# Mutating a nanobody against LafD

Target, LafD from *Photobacterium* (possibly a single domain of it): MVSMPKVSPQTLRQLANQLQAATRDENWQAVKQLDLQLRPILLAYRTIPHSSVLEAELAKLKQGHQLAYSALSTARDKVKQHIDSAPEQKERILAYQLAMDME

Starting nanobody, numbered sequentially along the chain: QVQLVESGGGLVQPRGSLRLSCAASGFTILSYLISWYRQAPGKEREMVSTILPIIDTTNYSDSVKGRFTISRDNAKNTVYLHMNSLKPEDTAVYYCNAYKSGINPWGQGTQVTVSS

Here is the predicted structure of the unmutated complex.
């Protein structure tokens, strides 16, 4: 069970920056781990009063999460388009190879 | 030069325990996302455990949850994987990975073999 650590505004900024960098780097495993483990922290802080400085850093983290989700969706769509075309290319390549193997 | 070196693997009996170490050099491990992965022969590499940068928030795959614990020793610049209640299906090469903004080193791996 993960306890909800108290996190400083500076630490939230650092983590938000790392999520944004992982998104730019297209390191989807890092994006996944940062997002999954930071989301409970974001949700917990929505239910308690916090300073304007903490609120600003939480907003940046939320924006980073939204950008990461959008980038992941776009990357998933590109992979799906490639997979959709690859079965036809594979069948064409296989058909060509079978034709070459026929005497 | 940025480097990760895993150690602590070996041959162990079922229900045994091992502690793997991932020692970092050339960078401070605290600010990196640290993950343990494993790869059994003929299988794809799978995530085992992750510890967030800066804070001690952790995540585990379902297959190891409750049995494995990831921890970080900032003074030694080392991350550990404490493995308890080991099973034959835990047999794999275990890899350490660190990630921060464009820097994504992997260790060489350490073999863990759990005899059946």

All structures and binding effects described here were predicted computationally, not measured.

## Round 1: T58I

T58I, in the nanobody's CDR2, was predicted to be strongly deleterious. T58 had made a backbone hydrogen bond to target Q37, and the mutant could not be placed reliably on LafD. A backbone bond needs no particular side chain, so this contact did not explain the loss.

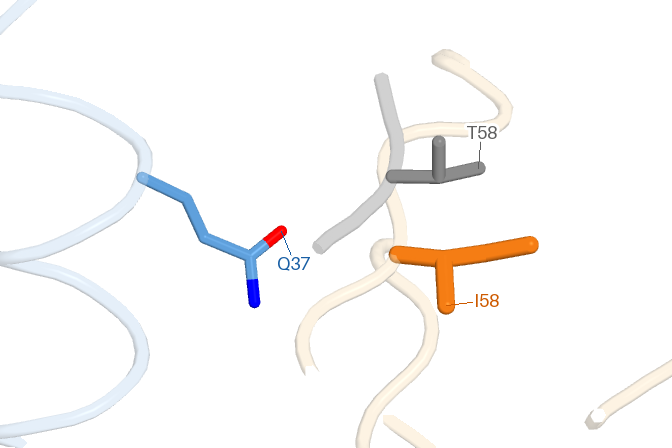
T58I beside target Q37, with the old side chain gray, the new one orange and the target blue. Each close-up shows one of several predicted models, with close polar atoms joined by dashes; the text counts only contacts that most of the models share.

## Round 2: I54R+Y99G

Predicted binding was greatly reduced by I54R+Y99G, and no dependable complex emerged. In CDR2, I54 had rested against target T11 and Q14. In CDR3, Y99 had lain across target A22, D25, N27 and A30, hydrogen-bonding to D25 and the backbone of A21 and A22. Glycine removes that entire side chain, a plausible cause, although the arginine may also have contributed.

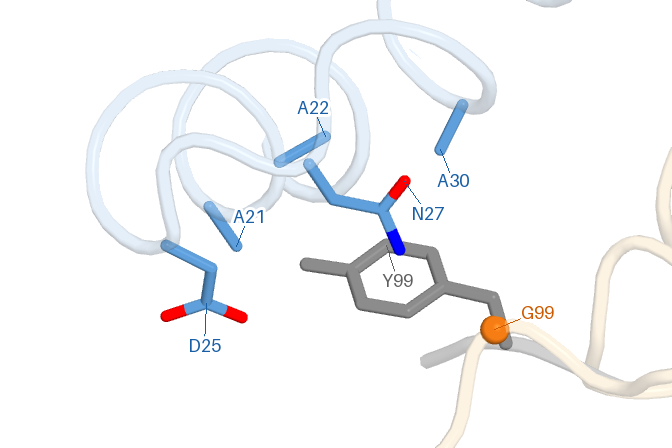
Y99G laid onto the earlier pose, with target A21, A22, D25, N27 and A30.

## Round 3: T57K+T58N

T57K+T58N ranked worse than the starting design. Both threonines had met target Q37, T57 by packing and T58 through a backbone bond. Lysine may have been awkward there, but the mutant's placement was uncertain and the two effects could not be separated.

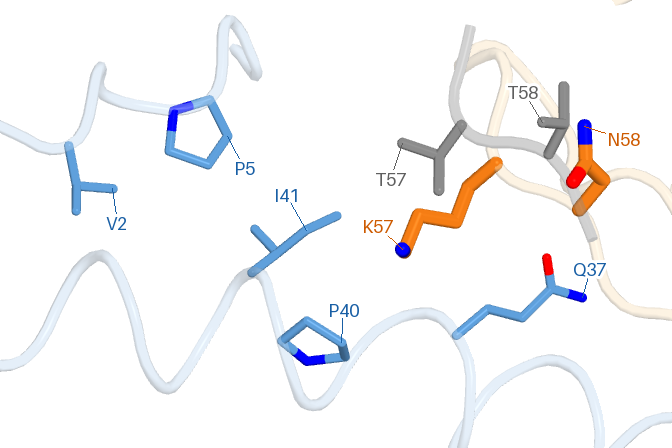
T57K+T58N with target V2, P5, Q37, P40 and I41.

## Round 4: S31D

The CDR1 mutation S31D sharply reduced predicted binding. S31 had formed a backbone hydrogen bond to target Q18, whereas the mutant had no convincing binding mode. A carboxylate held so near the target may have been costly to desolvate.

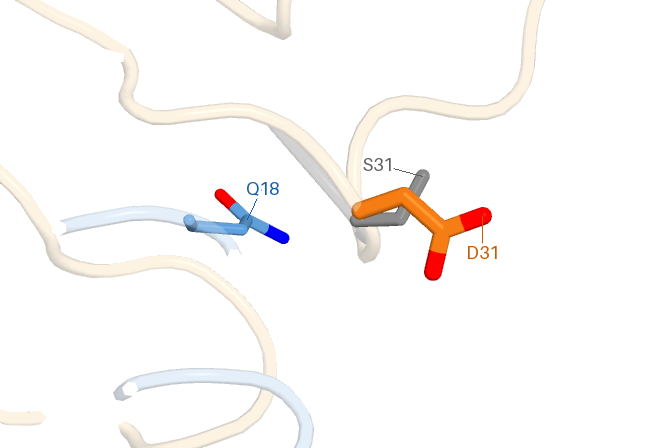
S31D laid onto the earlier pose, beside target Q18.

## Round 5: I54A+N104D

I54A+N104D ranked far worse and gave no trustworthy pose. Alanine removed most of the side chain that had met target T11 and Q14, while N104, in CDR3, had only grazed target N27. Either lost packing or the added negative charge could have been responsible.

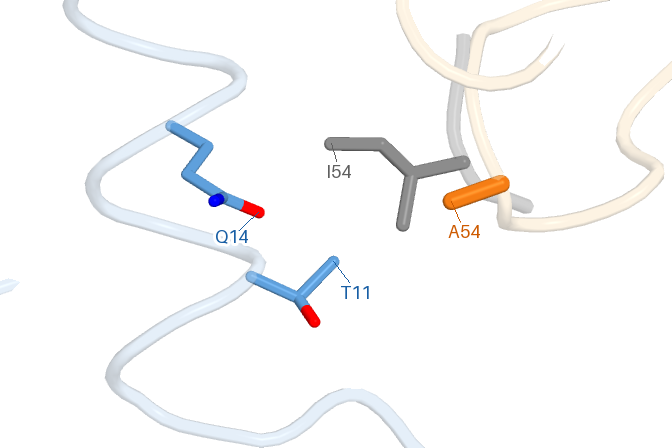
I54A laid onto the earlier pose, with target T11 and Q14.

## Round 6: L33N+K100N

L33N+K100N was predicted to be highly deleterious, leaving the binding geometry unresolved. L33, in CDR1, had packed against target A30 and Q33, while K100, in CDR3, had scarcely reached target Q18. Polar asparagine is probably a poor partner for alanine's methyl group, although neither mutation was tested alone.

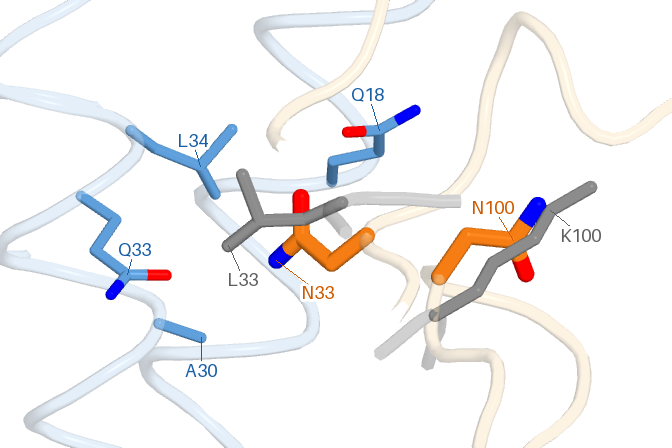
L33N+K100N with target Q18, A30, Q33 and L34.

## Round 7: I54L+I103R

Predicted binding was improved by I54L+I103R, which became the best design so far. L54 kept isoleucine's contacts with target T11 and Q14 and also reached target L15. Leucine branches farther from the backbone, which may have suited this nonpolar spot on the helix. Position 103, in CDR3, made no lasting contact before or after, but a contribution from arginine could not be excluded.

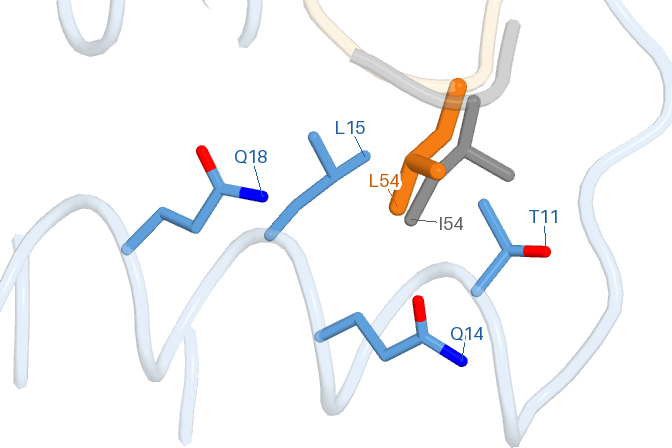
I54L with target T11, Q14, L15 and Q18.

## Round 8: T57Q

Added to I54L+I103R, T57Q was predicted to be neutral and was not kept. Glutamine leaned on target Q37 just as threonine had, so a longer polar side chain fitted without adding an interaction.

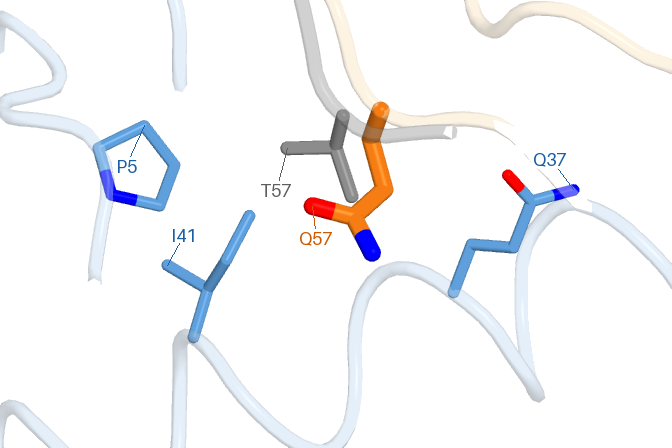
T57Q with target P5, Q37 and I41.

## Round 9: L33Y+T50L

L33Y+T50L ranked far worse than the best design so far, with no reliable fit to LafD. T50, in CDR2, had been hydrogen-bonding to target Q33 and Q37, which a leucine side chain cannot do. Tyrosine may also have been too bulky where L33 had met target A30 and Q33.

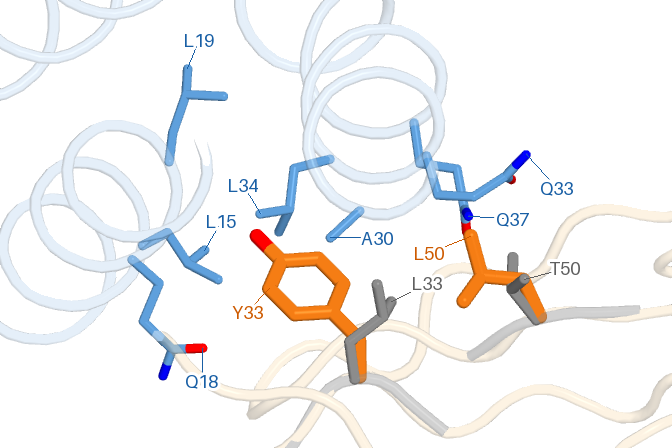
L33Y+T50L laid onto the earlier pose, with target residues including A30, Q33 and Q37.

## Round 10: T57S

T57S was predicted to be beneficial and was carried forward with I54L+I103R. Where threonine had only packed against target Q37, serine hydrogen-bonded to it. Both carry a hydroxyl, so removing the methyl group probably let that hydroxyl turn toward the glutamine's amide.

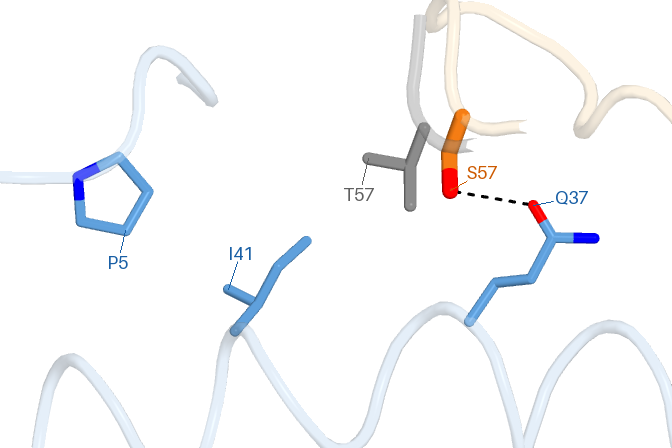
T57S with target P5, Q37 and I41.

## Round 11: P53S+S57Y

With P53S+S57Y, predicted binding was much reduced and the pose became uncertain. P53, in CDR2, had sat against target L15 and Q18, and serine offers neither its nonpolar ring nor its rigidity. Tyrosine's hydroxyl probably also lay too far out to reproduce the bond from S57 to target Q37.

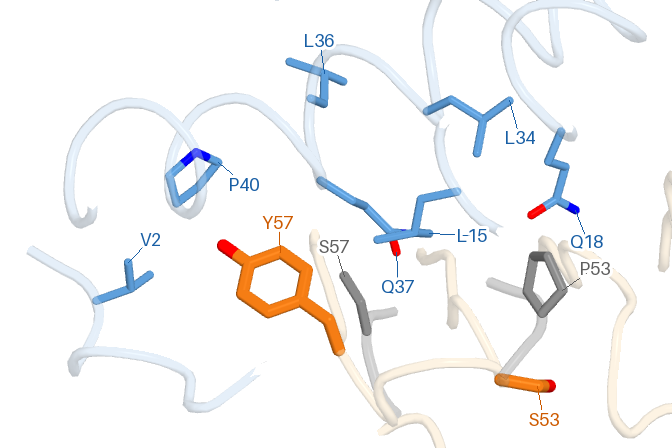
P53S+S57Y with target residues including L15, Q18 and Q37.

## Round 12: L52V+P53L

L52V+P53L ranked worse. The shorter V52 still touched target L34 and Q37 but no longer reached L38, and L53 lost proline's contacts with target L15 and Q18. Nearby, T50 lost both hydrogen bonds and L54 left target T11, although I55 gained target I41. These scattered changes suggested that CDR2 had shifted as a whole.

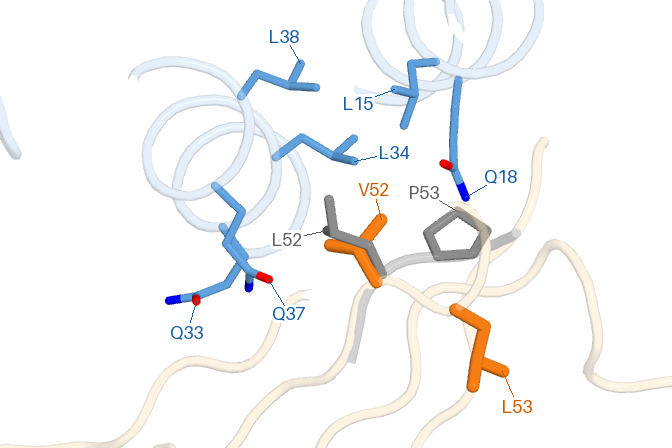
L52V+P53L with target residues including L15, Q18, L34 and L38.

## Round 13: P53T+I55M

A large reduction in predicted binding followed P53T+I55M. M55 kept the contact with target L15 and added I41, but T53 held neither of proline's contacts. L52 traded target L38 for L15, and at target Q37, S57 gained a backbone bond while N59 lost its packing. Every variant lacking P53 ranked worse, suggesting that it helped seat the loop, though it was never mutated alone.

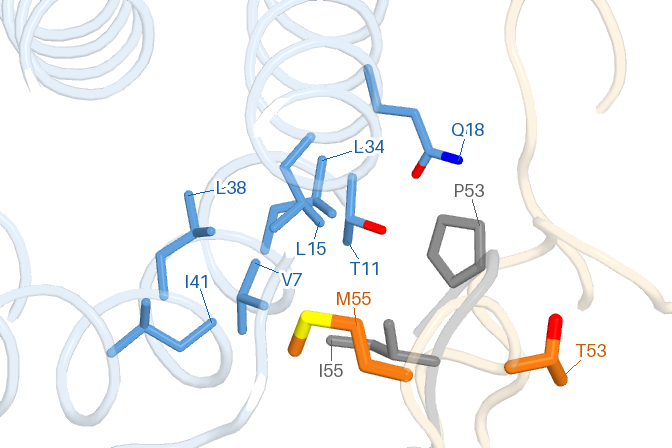
P53T+I55M with target residues including L15, Q18, L38 and I41.

## Round 14: N59D

N59D, in CDR2, was predicted to be strongly deleterious and yielded no credible complex. N59 had hydrogen-bonded to target Q33 and packed against Q37. Aspartate has nearly the same shape, so the likely cause was its charge or the loss of the amide's hydrogen-bond donor.

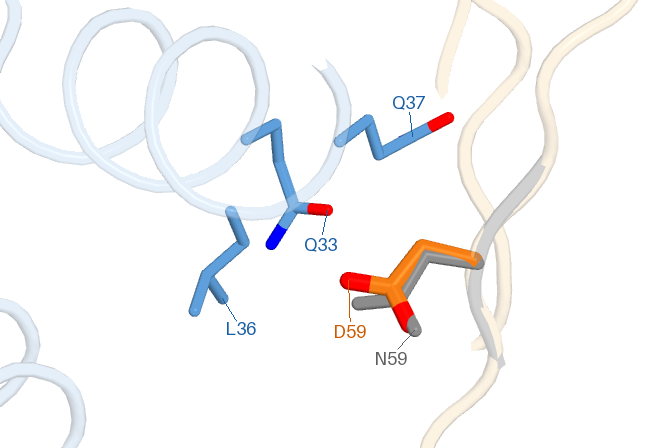
N59D laid onto the earlier pose, with target Q33, L36 and Q37.

## Round 15: T58R

Predicted binding was essentially unchanged by T58R, so threonine stayed. The backbone bond to target Q37 survived despite a much larger, charged side chain, consistent with that side chain taking little part in the interface.

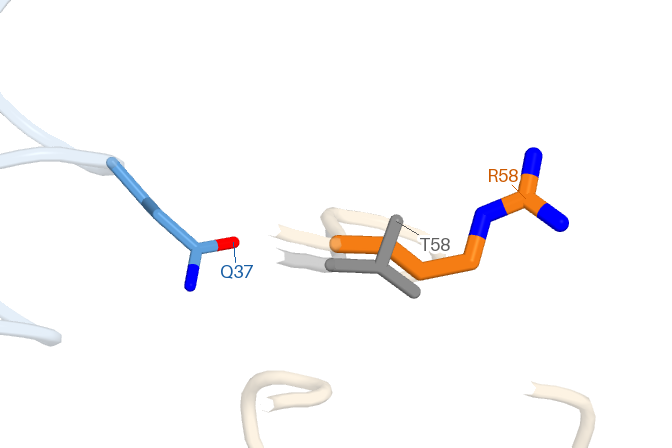
T58R beside target Q37.

## Round 16: T50D+K100R

T50D+K100R ranked far worse, and its position on LafD was poorly defined. K100R conserved the charge at a site that merely brushed target Q18. T50D seemed the likelier cause, since it replaced the hydroxyl beside target Q33 and Q37 with a carboxylate, but its effect was not isolated.

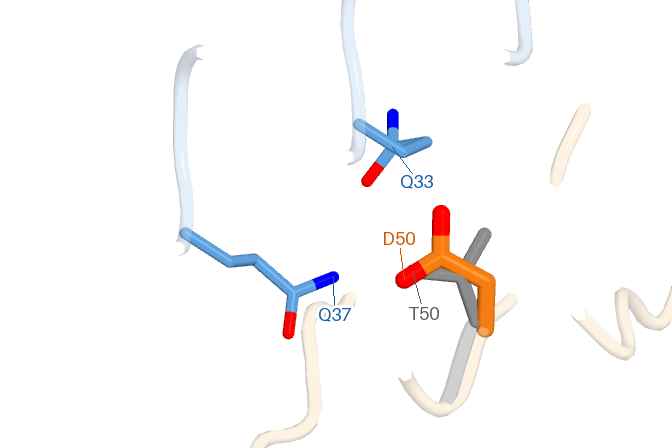
T50D laid onto the earlier pose, with target Q33 and Q37.

## Round 17: T58Q

T58Q was predicted to be neutral and was not adopted. Like arginine, glutamine preserved the backbone bond to target Q37. Given the isoleucine result, this position may prefer polar side chains, although T58I was tested on the starting design.

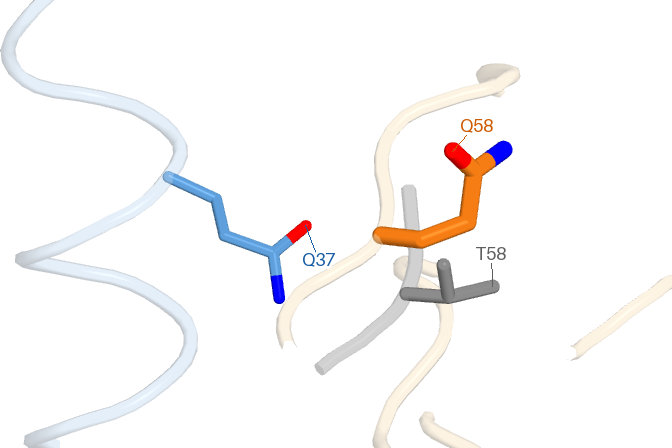
T58Q beside target Q37.

## Round 18: D56G

D56G, in CDR2, reduced predicted binding. Neither residue made a persistent contact with LafD, yet P53 lost its packing against target L15. Flexible glycine may have loosened a loop shape that aspartate had supported.

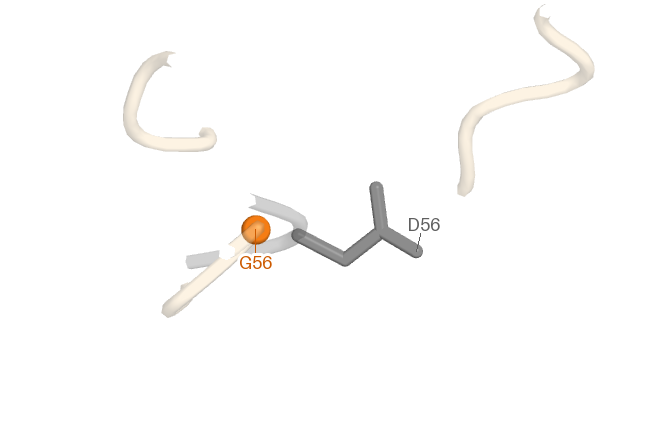
D56G, with no target residue close enough to be drawn.

## The final design

The best design overall was I54L+T57S+I103R. It ranked far better than the starting design, and its interface was predicted with moderate confidence.

Final sequence: QVQLVESGGGLVQPRGSLRLSCAASGFTILSYLISWYRQAPGKEREMVSTILPLIDSTNYSDSVKGRFTISRDNAKNTVYLHMNSLKPEDTAVYYCNAYKSGRNPWGQGTQVTVSS

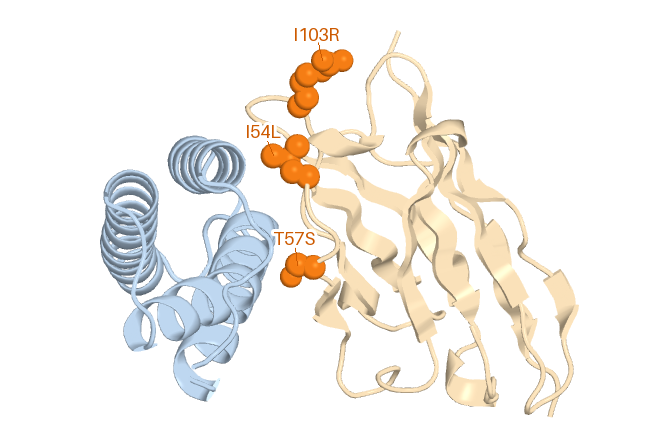
The final complex, with LafD pale blue, the nanobody pale orange and the I54L+T57S+I103R side chains as orange spheres.

## What LafD wants from a binder

The predictions favored a CDR2 that laid nonpolar side chains against the target's helices: L52 on L34 and L38, and P53, L54 and I55 around L15. Beside that patch, target Q33 and Q37 were best served by small, uncharged hydrogen-bonding residues, namely T50, S57 and N59. Position 58 bonded through the backbone and accepted threonine, arginine or glutamine.

Outside CDR2, the favored designs kept S31 at target Q18, L33 against target A30 and Q33, and the aromatic Y99 across target A22, D25, N27 and A30, with a backbone bond from G102 to target D25.

The predictions argued against aspartate at 31 or 59, isoleucine at 58 and glycine at 56. Less directly, because the evidence came from paired mutations, they also argued against replacing L33, T50, P53 or Y99, shortening L52, putting alanine or arginine at 54, and putting lysine or tyrosine at 57.